How a nanobody meets a helical face of an XRE family regulator

The surface covered by this binder is mostly helical, with one loop at its edge. Small apolar side chains form a shallow patch in the middle, and charged and polar residues surround it. The target is an XRE family transcriptional regulator from Micrococcales, and the sequence shown may be one domain of it. Proteins of this family typically bind DNA through a helix-turn-helix fold. Every structure and every outcome below was computed by a model that judged the interface; none was measured.

Target sequence: MDHINTKQISDKVASAIARNDRSLASVAEAVGIPKTTFNRKINGRTDFYMGELIAIAVALGVGLDEFVPDNVPMHVRAAA

The binder was a nanobody, a single antibody domain that binds mainly through three loops, CDR1 to CDR3. Its residues are numbered sequentially along the chain shown.

Starting nanobody: EVQLVESGGGLVQAGGSLRLSCVASGIDLSLNLMAWYRQPPGNERDWVATIINDRTFYADSVKGRFTVSRDNAKNTLYLQMNSLEPEDTATYYCWDVNNNIWGQGTLVTVSS

Backbone model:
Amino acid sequence: MDHINTKQISDKVASAIARNDRSLASVAEAVGIPKTTFNRKINGRTDFYMGELIAIAVALGVGLDEFVPDNVPMHVRAAA
Amino acid sequence: EVQLVESGGGLVQAGGSLRLSCVASGIDLSLNLMAWYRQPPGNERDWVATIINDRTFYADSVKGRFTVSRDNAKNTLYLQMNSLEPEDTATYYCWDVNNNIWGQGTLVTVSS
Repeated sequence: MDHINTKQISDKVASAIARNDRSLASVAEAVGIPKTTFNRKINGRTDFYMGELIAIAVALGVGLDEFVPDNVPMHVRAAA
Repeated sequence: EVQLVESGGGLVQAGGSLRLSCVASGIDLSLNLMAWYRQPPGNERDWVATIINDRTFYADSVKGRFTVSRDNAKNTLYLQMNSLEPEDTATYYCWDVNNNIWGQGTLVTVSS
């Protein structure tokens, strides 16, 4: 199994936010993460917790599978 | 003051290619979440592509035909558009998501 690239997770979160025409600040506020902390997580400096990823997916109206790295097996992607 | 200025739009025949530029001033765009959007005539804005760090993402409708890149020395974001179709006709905007700043747009018209 390849290493799970948590940087890819943060990049996918960032793209999902931009794809849904949302500002970083608006999403951070909606999910209750302080702006400074949110920016560090978006840049991959600190990992997102699973609860935070779920909250972001809910706020954006997207599936959690949007945040799963490309090298993750399909059965894991479907469960997300 | 942060400004984004798109250029490179124009009239092109179907199957053709065009490269759009988005020149940033007042910010260093190399560290920012940047996106391309397009607004077809009479329709809502649609996401086209995103770039963050060295990773790029594309809408299914443009995947394989469009490439986003940036030149940090020129503080410029590019959108290379190949195999253009009439459905690609739109005003194209670049967006600095970090600063929530949009460019004024550049019109691309693809004739059949």

In the starting pose, the binder's Leu33 (CDR1) lay on the target's Ala14, Ala18 and Leu24, the apolar patch. From CDR2, Arg55 formed a salt bridge with the target's Asp11, Asn53 hydrogen-bonded to that same Asp11, and Phe57 covered Asp11, Lys12 and Ser15. Trp95 and Val97 (CDR3) reached the far side, around the target's Ala18, Asp21, Arg22 and Leu24. The framework's Arg45 paired with the target's Asp21. Each design below changed two binder residues of the current lead, which at first was this starting nanobody.

The first design carried N53R/F57S, both in CDR2. It was less likely to bind, by the model, and the lead stayed. Arg53 formed a salt bridge with the target's Asp11 and reached Asn43, but also sat near the like-charged Lys7. Ser57 kept only a slight touch on Ser15, where Phe57 had covered Asp11, Lys12 and Ser15. Losing that broad aromatic contact may have outweighed the new charge pair.

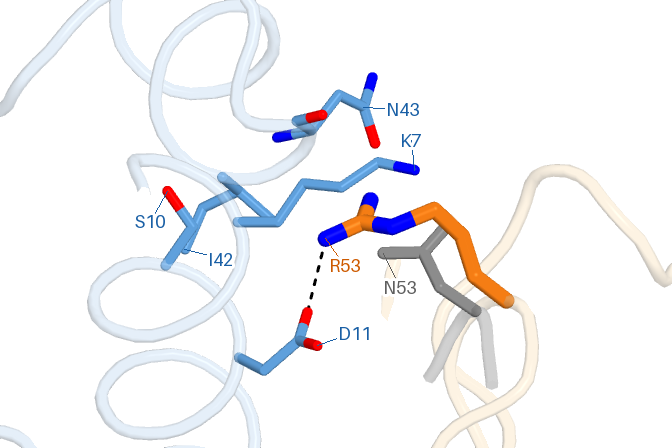
Close-up of N53R, with the old side chain gray, the new one orange and the target's residues, including Lys7, Asp11 and Asn43, blue. Throughout, dashed lines are the polar contacts of just the one model drawn; the text counts only contacts that most of the models share.

Next came T50R/I52L, again in CDR2. The design scored far below the current lead and was dropped. Thr50 had rested on the target's Ser15 and Ile52 on Asp11, but the variant's pose was too uncertain to read new contacts. Arginine is much larger than threonine, and may have been too bulky beside Ser15.

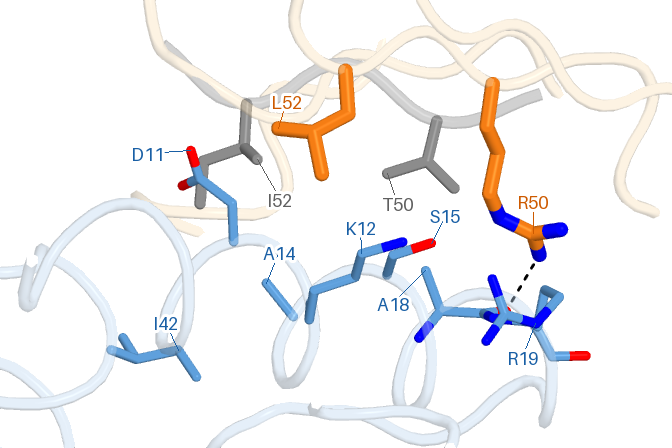
Close-up of T50R and I52L near the target's Asp11, Ala14 and Ser15.

L31F/N100T paired an edit in CDR1 with one in CDR3. By the model this design was much less likely to bind, so the lead was kept. Leu31 had only grazed the target's Asn43, and Asn100 only grazed Ser23. With no reliable pose for the variant, the contacts do not explain so large a drop.

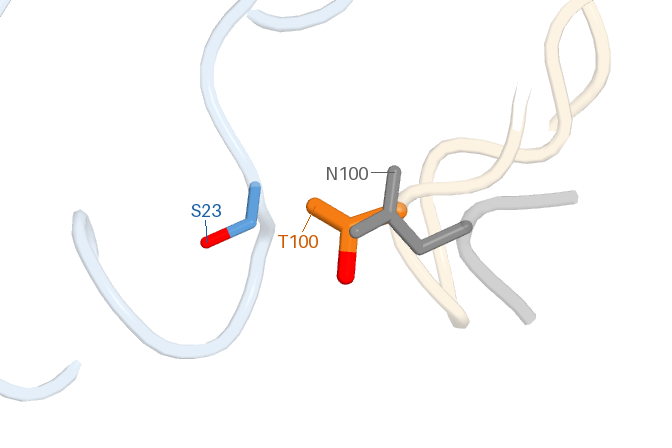
Close-up of N100T beside the target's Ser23.

In L33V/N53K, the edits fell in CDR1 and CDR2. The model placed it below the lead, which did not change. Val33 held on to the target's Ala14 but let go of Ala18 and Leu24, while Val97 picked up contacts nearby. Lys53 swapped the hydrogen bond to Asp11 for one to the backbone of Asn43. Lysine's positive charge found no partner in Asp11, which may have cost the design.

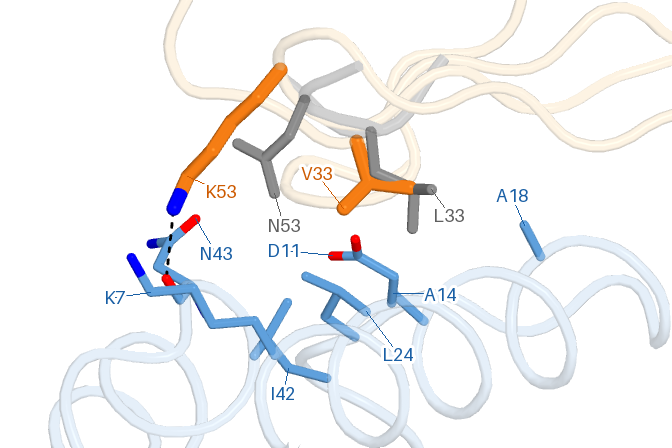
Close-up of L33V and N53K near the target's Ala14, Leu24, Asp11 and Asn43.

L31I/L33S changed two CDR1 positions. It scored far below the current lead and was not carried forward. Residue 31 had been marginal, whereas Leu33 sat on the target's Ala14, Ala18 and Leu24. The variant's own pose was unreliable, but a polar serine is a poor match for an apolar patch, a likely part of the loss.

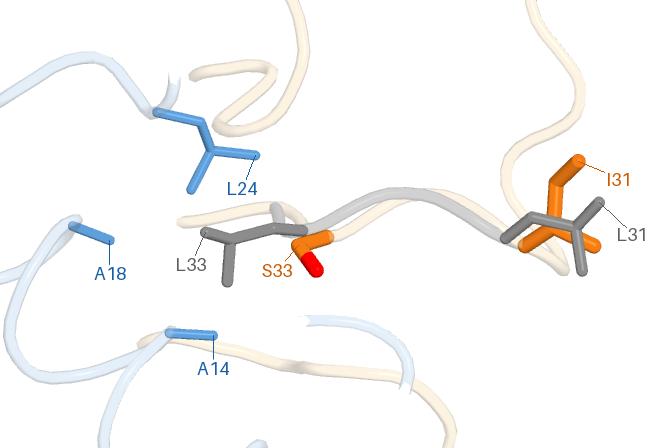
Close-up of L33S and L31I, laid onto the earlier design's pose, near the target's Ala14, Ala18 and Leu24.

L33V/N99D joined a CDR1 edit to one in CDR3. This design was more likely to bind, by the model, and became the current lead. Val33 again kept only Ala14 of the target's patch, and Asp99, like Asn99 before it, had no steady contact. Trp95 and Val97 gained contact with the target's Ser23, and Val97 with Ala18, while Asn53 lost its hydrogen bond to Asp11. These mixed changes do not clearly explain the gain, nor show which edit brought it.

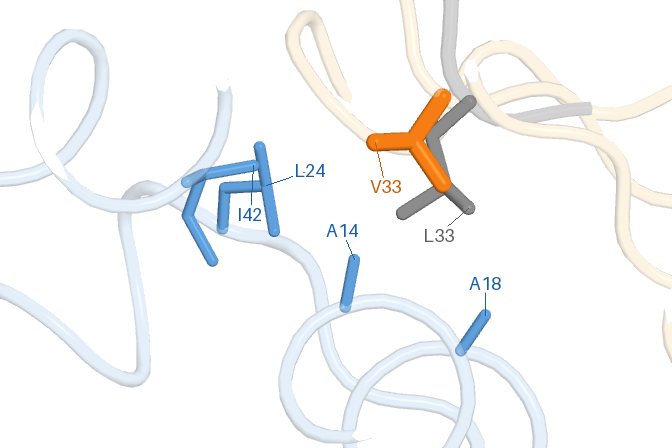
Close-up of L33V near the target's Ala14, Ala18 and Leu24.

On that lead, N53R/W95R altered CDR2 and CDR3. The design scored above it and took its place. Where Asn53 had only brushed the target's Lys7 and Asp11, Arg53 formed a salt bridge with Asp11 and hydrogen bonds around Ile42 and Asn43. Arg95 gave up Trp95's packing on Ala18, Asp21, Arg22 and Ser23 for a hydrogen bond to the backbone of Arg22. The opposite charges of Arg53 and Asp11 probably helped, though the two edits were not separated.

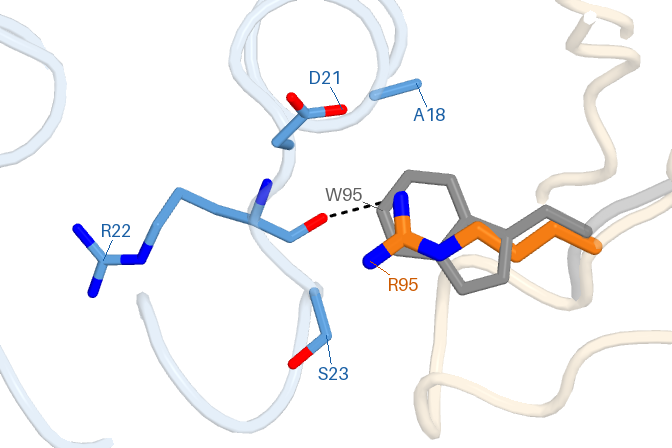
Close-up of W95R near the target's Ala18, Asp21, Arg22 and Ser23.

L31P/F57S returned to CDR1 and CDR2. By the model it was less likely to bind, and the lead remained. Pro31 grazed the target's Asn43 just as Leu31 had. Ser57 hydrogen-bonded to Ser15 but no longer covered Asp11 and Lys12, and the neighboring Thr50 lost its contacts with Ser15. As before, a small polar side chain probably could not replace the broad phenylalanine.

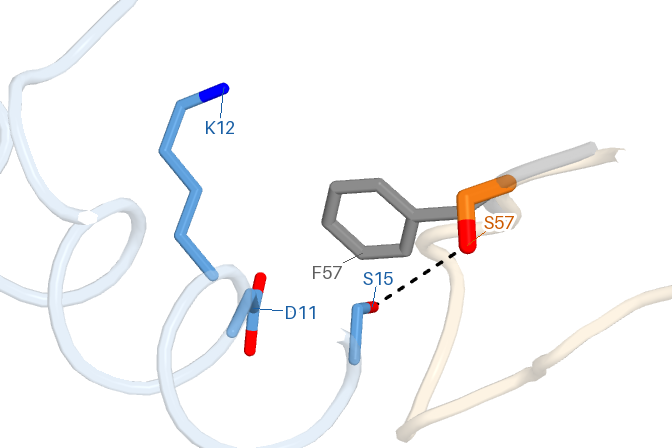
Close-up of F57S near the target's Asp11, Lys12 and Ser15.

L29I/I52V made two conservative swaps, in CDR1 and CDR2. The result scored above the current lead and replaced it. Residue 29 had no steady contact before or after. Val52 stayed on the target's Asp11 and exchanged Ile42 for Ala14, while Arg53 lost its hydrogen bonds around Ile42 and Asn43 but kept Asp11. Valine's smaller size may have suited the spot by Ala14; the contacts alone do not settle it.

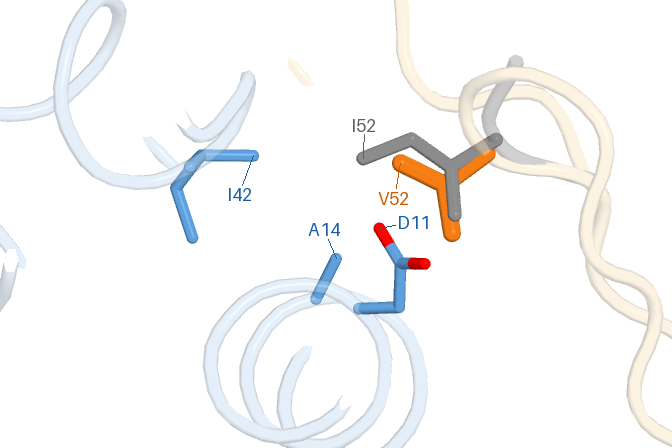
Close-up of I52V near the target's Asp11, Ala14 and Ile42.

With R55Y/N98E, one edit lay in CDR2 and the other in CDR3. The design was much less likely to bind, by the model, and was set aside. Tyr55 still lay on the target's Gln8 and Asp11 and hydrogen-bonded to Asn5, but the salt bridge to Asp11 was gone. Glu98 kept its contact with Leu24 and lost a backbone hydrogen bond with Ala25. Uncharged tyrosine cannot replace arginine's charge opposite Asp11, a probable part of the fall.

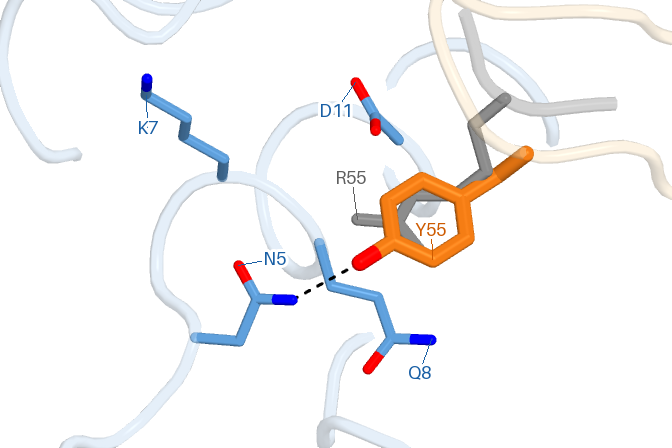
Close-up of R55Y near the target's Asn5, Gln8 and Asp11.

N98M/D99Q changed neighbors in CDR3. It scored below the lead, which stood. In the lead's pose, Asp99 now formed a salt bridge with the target's Lys35; Gln99 made no steady contact. Met98 remained on Leu24 but lost the backbone hydrogen bond with Ala25. Neutral glutamine cannot pair with Lys35 by charge, which plausibly contributed.

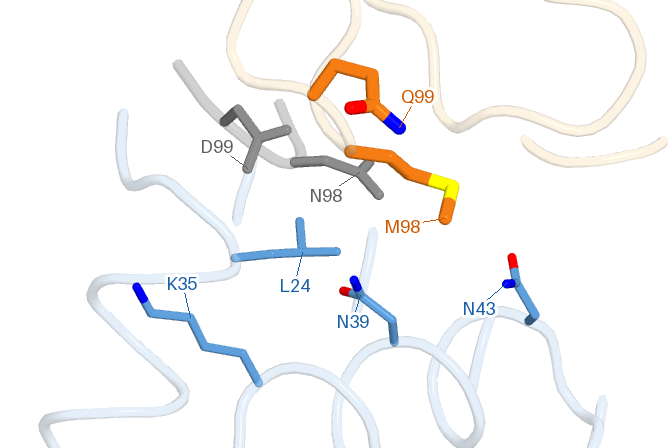
Close-up of N98M and D99Q near the target's Leu24 and Lys35.

L31Q/T50S touched CDR1 and CDR2. The model rated this design less likely to bind, and it was not kept. Gln31 still only grazed the target's Asn43, and Ser50 kept both the packing and the hydrogen bond to Ser15. The losses lay elsewhere, including Asp99's salt bridge with Lys35. Nothing at the edited positions explains the result.

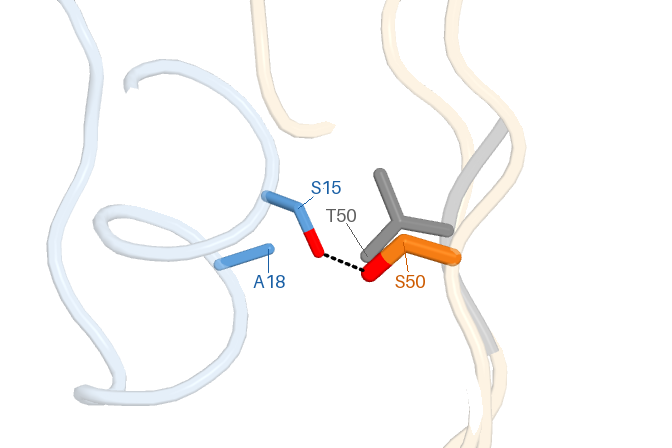
Close-up of T50S near the target's Ser15 and Ala18.

R53K/R95W, in CDR2 and CDR3, put tryptophan back at 95. The design fell below the current lead, which was retained. Lys53 held its salt bridge with the target's Asp11 but lost contact with Asn43. Trp95 regained its packing on Ala18, Asp21, Arg22 and Ser23, yet Thr50 lost its hydrogen bond to Ser15. With gains and losses this mixed, the contacts leave the cause open.

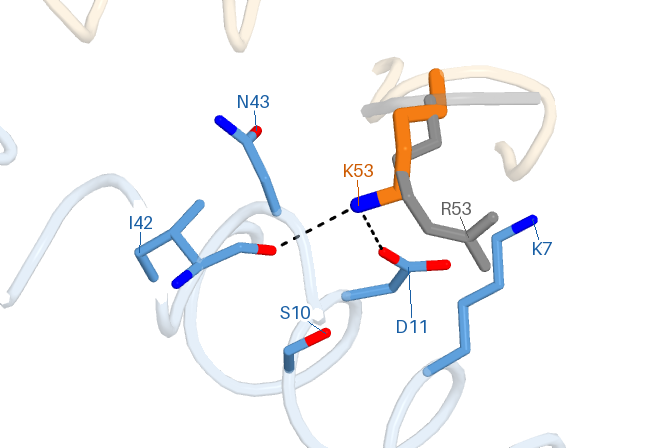
Close-up of R53K near the target's Lys7, Asp11 and Asn43.

V97L/N100V made two apolar substitutions in CDR3. By the model, binding became less likely, and the lead was unchanged. Leu97 moved onto the target's Ile17 and Ala18, giving up Leu24 and the backbone hydrogen bond there, although Val100 settled on Ser23. Leucine's extra bulk may have disturbed a close fit.

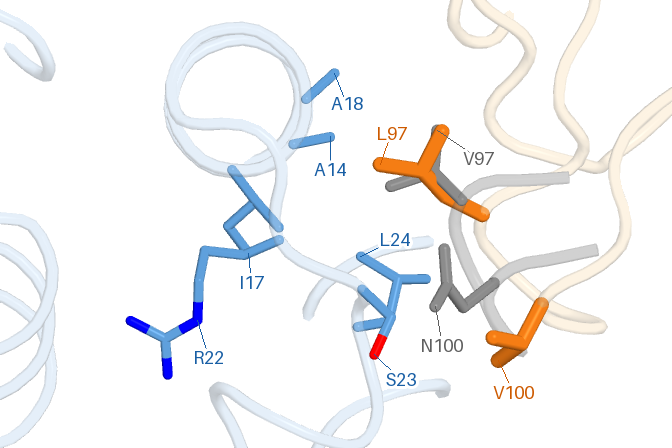
Close-up of V97L and N100V near the target's Ile17, Ala18, Ser23 and Leu24.

V33P/R95W combined CDR1 and CDR3. It scored far below the current lead and went no further. Pro33 touched the target's Ala14 and Leu24 as Val33 had, and Trp95 again packed broadly around Arg22. Lost were Thr50's hydrogen bond to Ser15 and Asn98's backbone hydrogen bond with Ala25. The contacts do not account for the size of the drop.

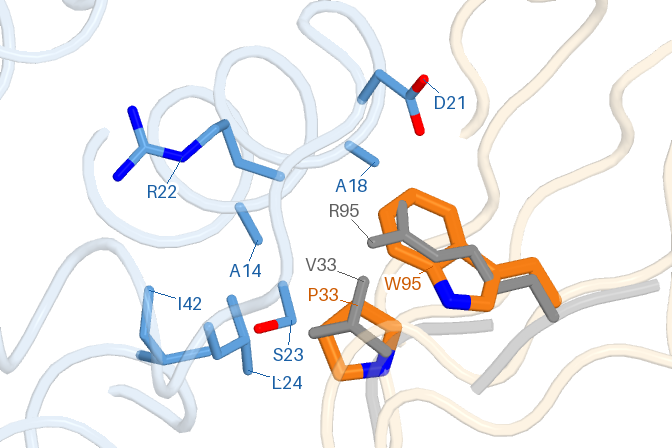
Close-up of R95W and V33P near the target's Ala14, Asp21, Arg22 and Leu24.

V52K/R55K placed two lysines in CDR2. The design was less likely to bind, by the model, leaving the lead in place. Lys52 formed a salt bridge with the target's Asp11, but Lys55 and Arg53 both lost theirs. Several positive side chains may have been competing for a single aspartate.

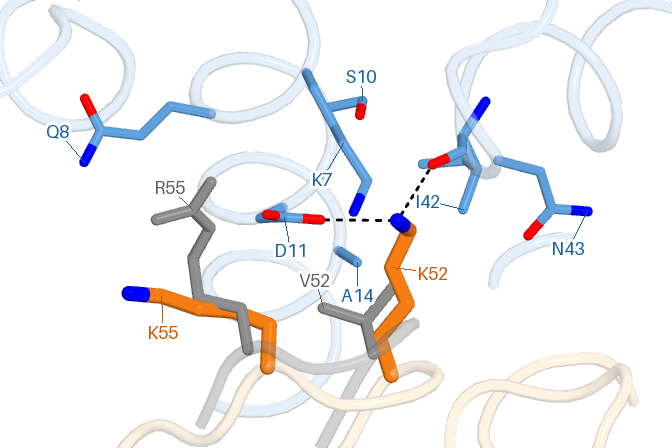
Close-up of V52K and R55K near the target's Gln8, Asp11 and Ile42.

T50Y/F57D also lay in CDR2. This one scored far below the lead and was rejected. Tyr50 reached the target's Asp11 and Ser15, but Asp57 lost every steady contact Phe57 had made. A negative side chain near Asp11 would be expected to be repelled, a likely contributor.

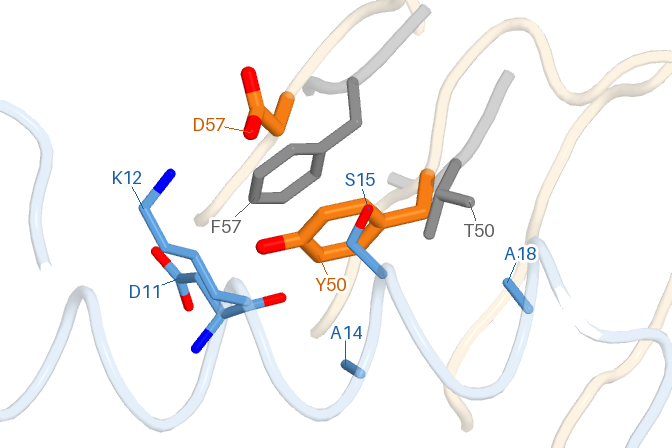
Close-up of T50Y and F57D near the target's Asp11, Lys12 and Ser15.

F57V/V97A trimmed one side chain in CDR2 and one in CDR3. The model made it much less likely to bind, and the lead held. Phe57 had covered the target's Asp11, Lys12 and Ser15, and Val97 had packed on Ala18 and Leu24. The variant's pose could not be trusted, but both replacements are smaller, so lost apolar contact is a reasonable guess.

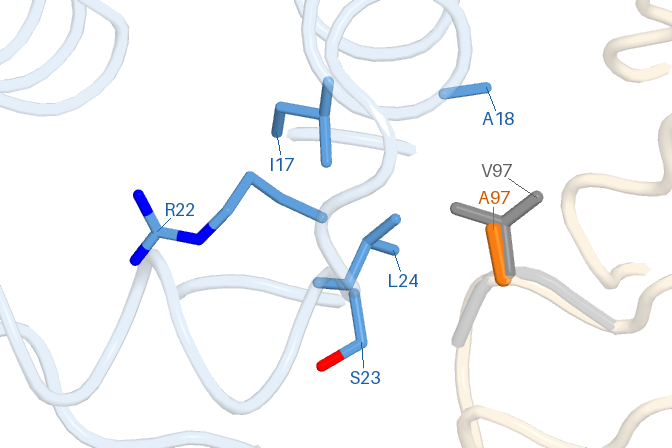
Close-up of V97A near the target's Ala18 and Leu24.

The best design overall was therefore the lead set by L29I/I52V, which also carried L33V, N99D, N53R and W95R. The model scored it far above the starting nanobody, with a confident predicted interface.

Final nanobody: EVQLVESGGGLVQAGGSLRLSCVASGIDISLNVMAWYRQPPGNERDWVATIVRDRTFYADSVKGRFTVSRDNAKNTLYLQMNSLEPEDTATYYCRDVNDNIWGQGTLVTVSS

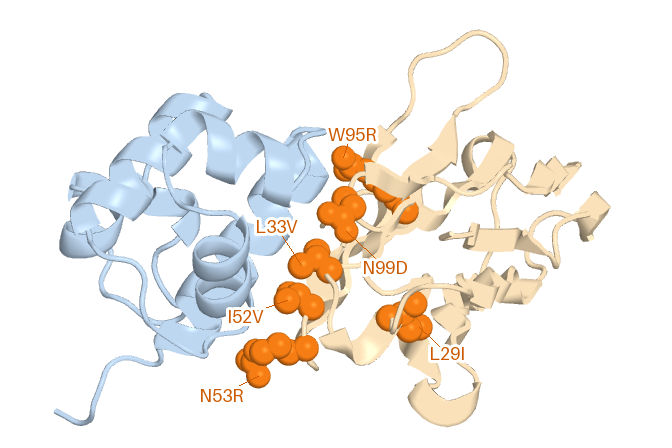
The whole final complex, target pale blue and binder pale orange, with the side chains that differ from the start as orange spheres.

What this target wants, as far as the predictions go, is a positive CDR2 around its Asp11, with a broad aromatic beside it. They favor arginine at 55, where both tyrosine and lysine lost the salt bridge, and phenylalanine at 57, where serine, aspartate and valine all came in weaker designs. Arginine at 53 also looks favorable, but only alongside an intact Phe57. Position 50, against Ser15, did best with threonine; arginine, tyrosine and even serine accompanied losses. At 52, valine was in the gain, while leucine and lysine were not.

Against the apolar patch of Ala14, Ala18 and Leu24, the predictions favor a modest apolar side chain: valine at 33 and at 97, rather than serine or proline at 33, or leucine or alanine at 97. At the CDR3 edge, they favor aspartate at 99, facing Lys35, and asparagine at 98. Arginine at 95 did better than tryptophan despite packing less, so more contact was not always better. Because every design paired two edits, each of these preferences is a lead to test alone, not a settled rule.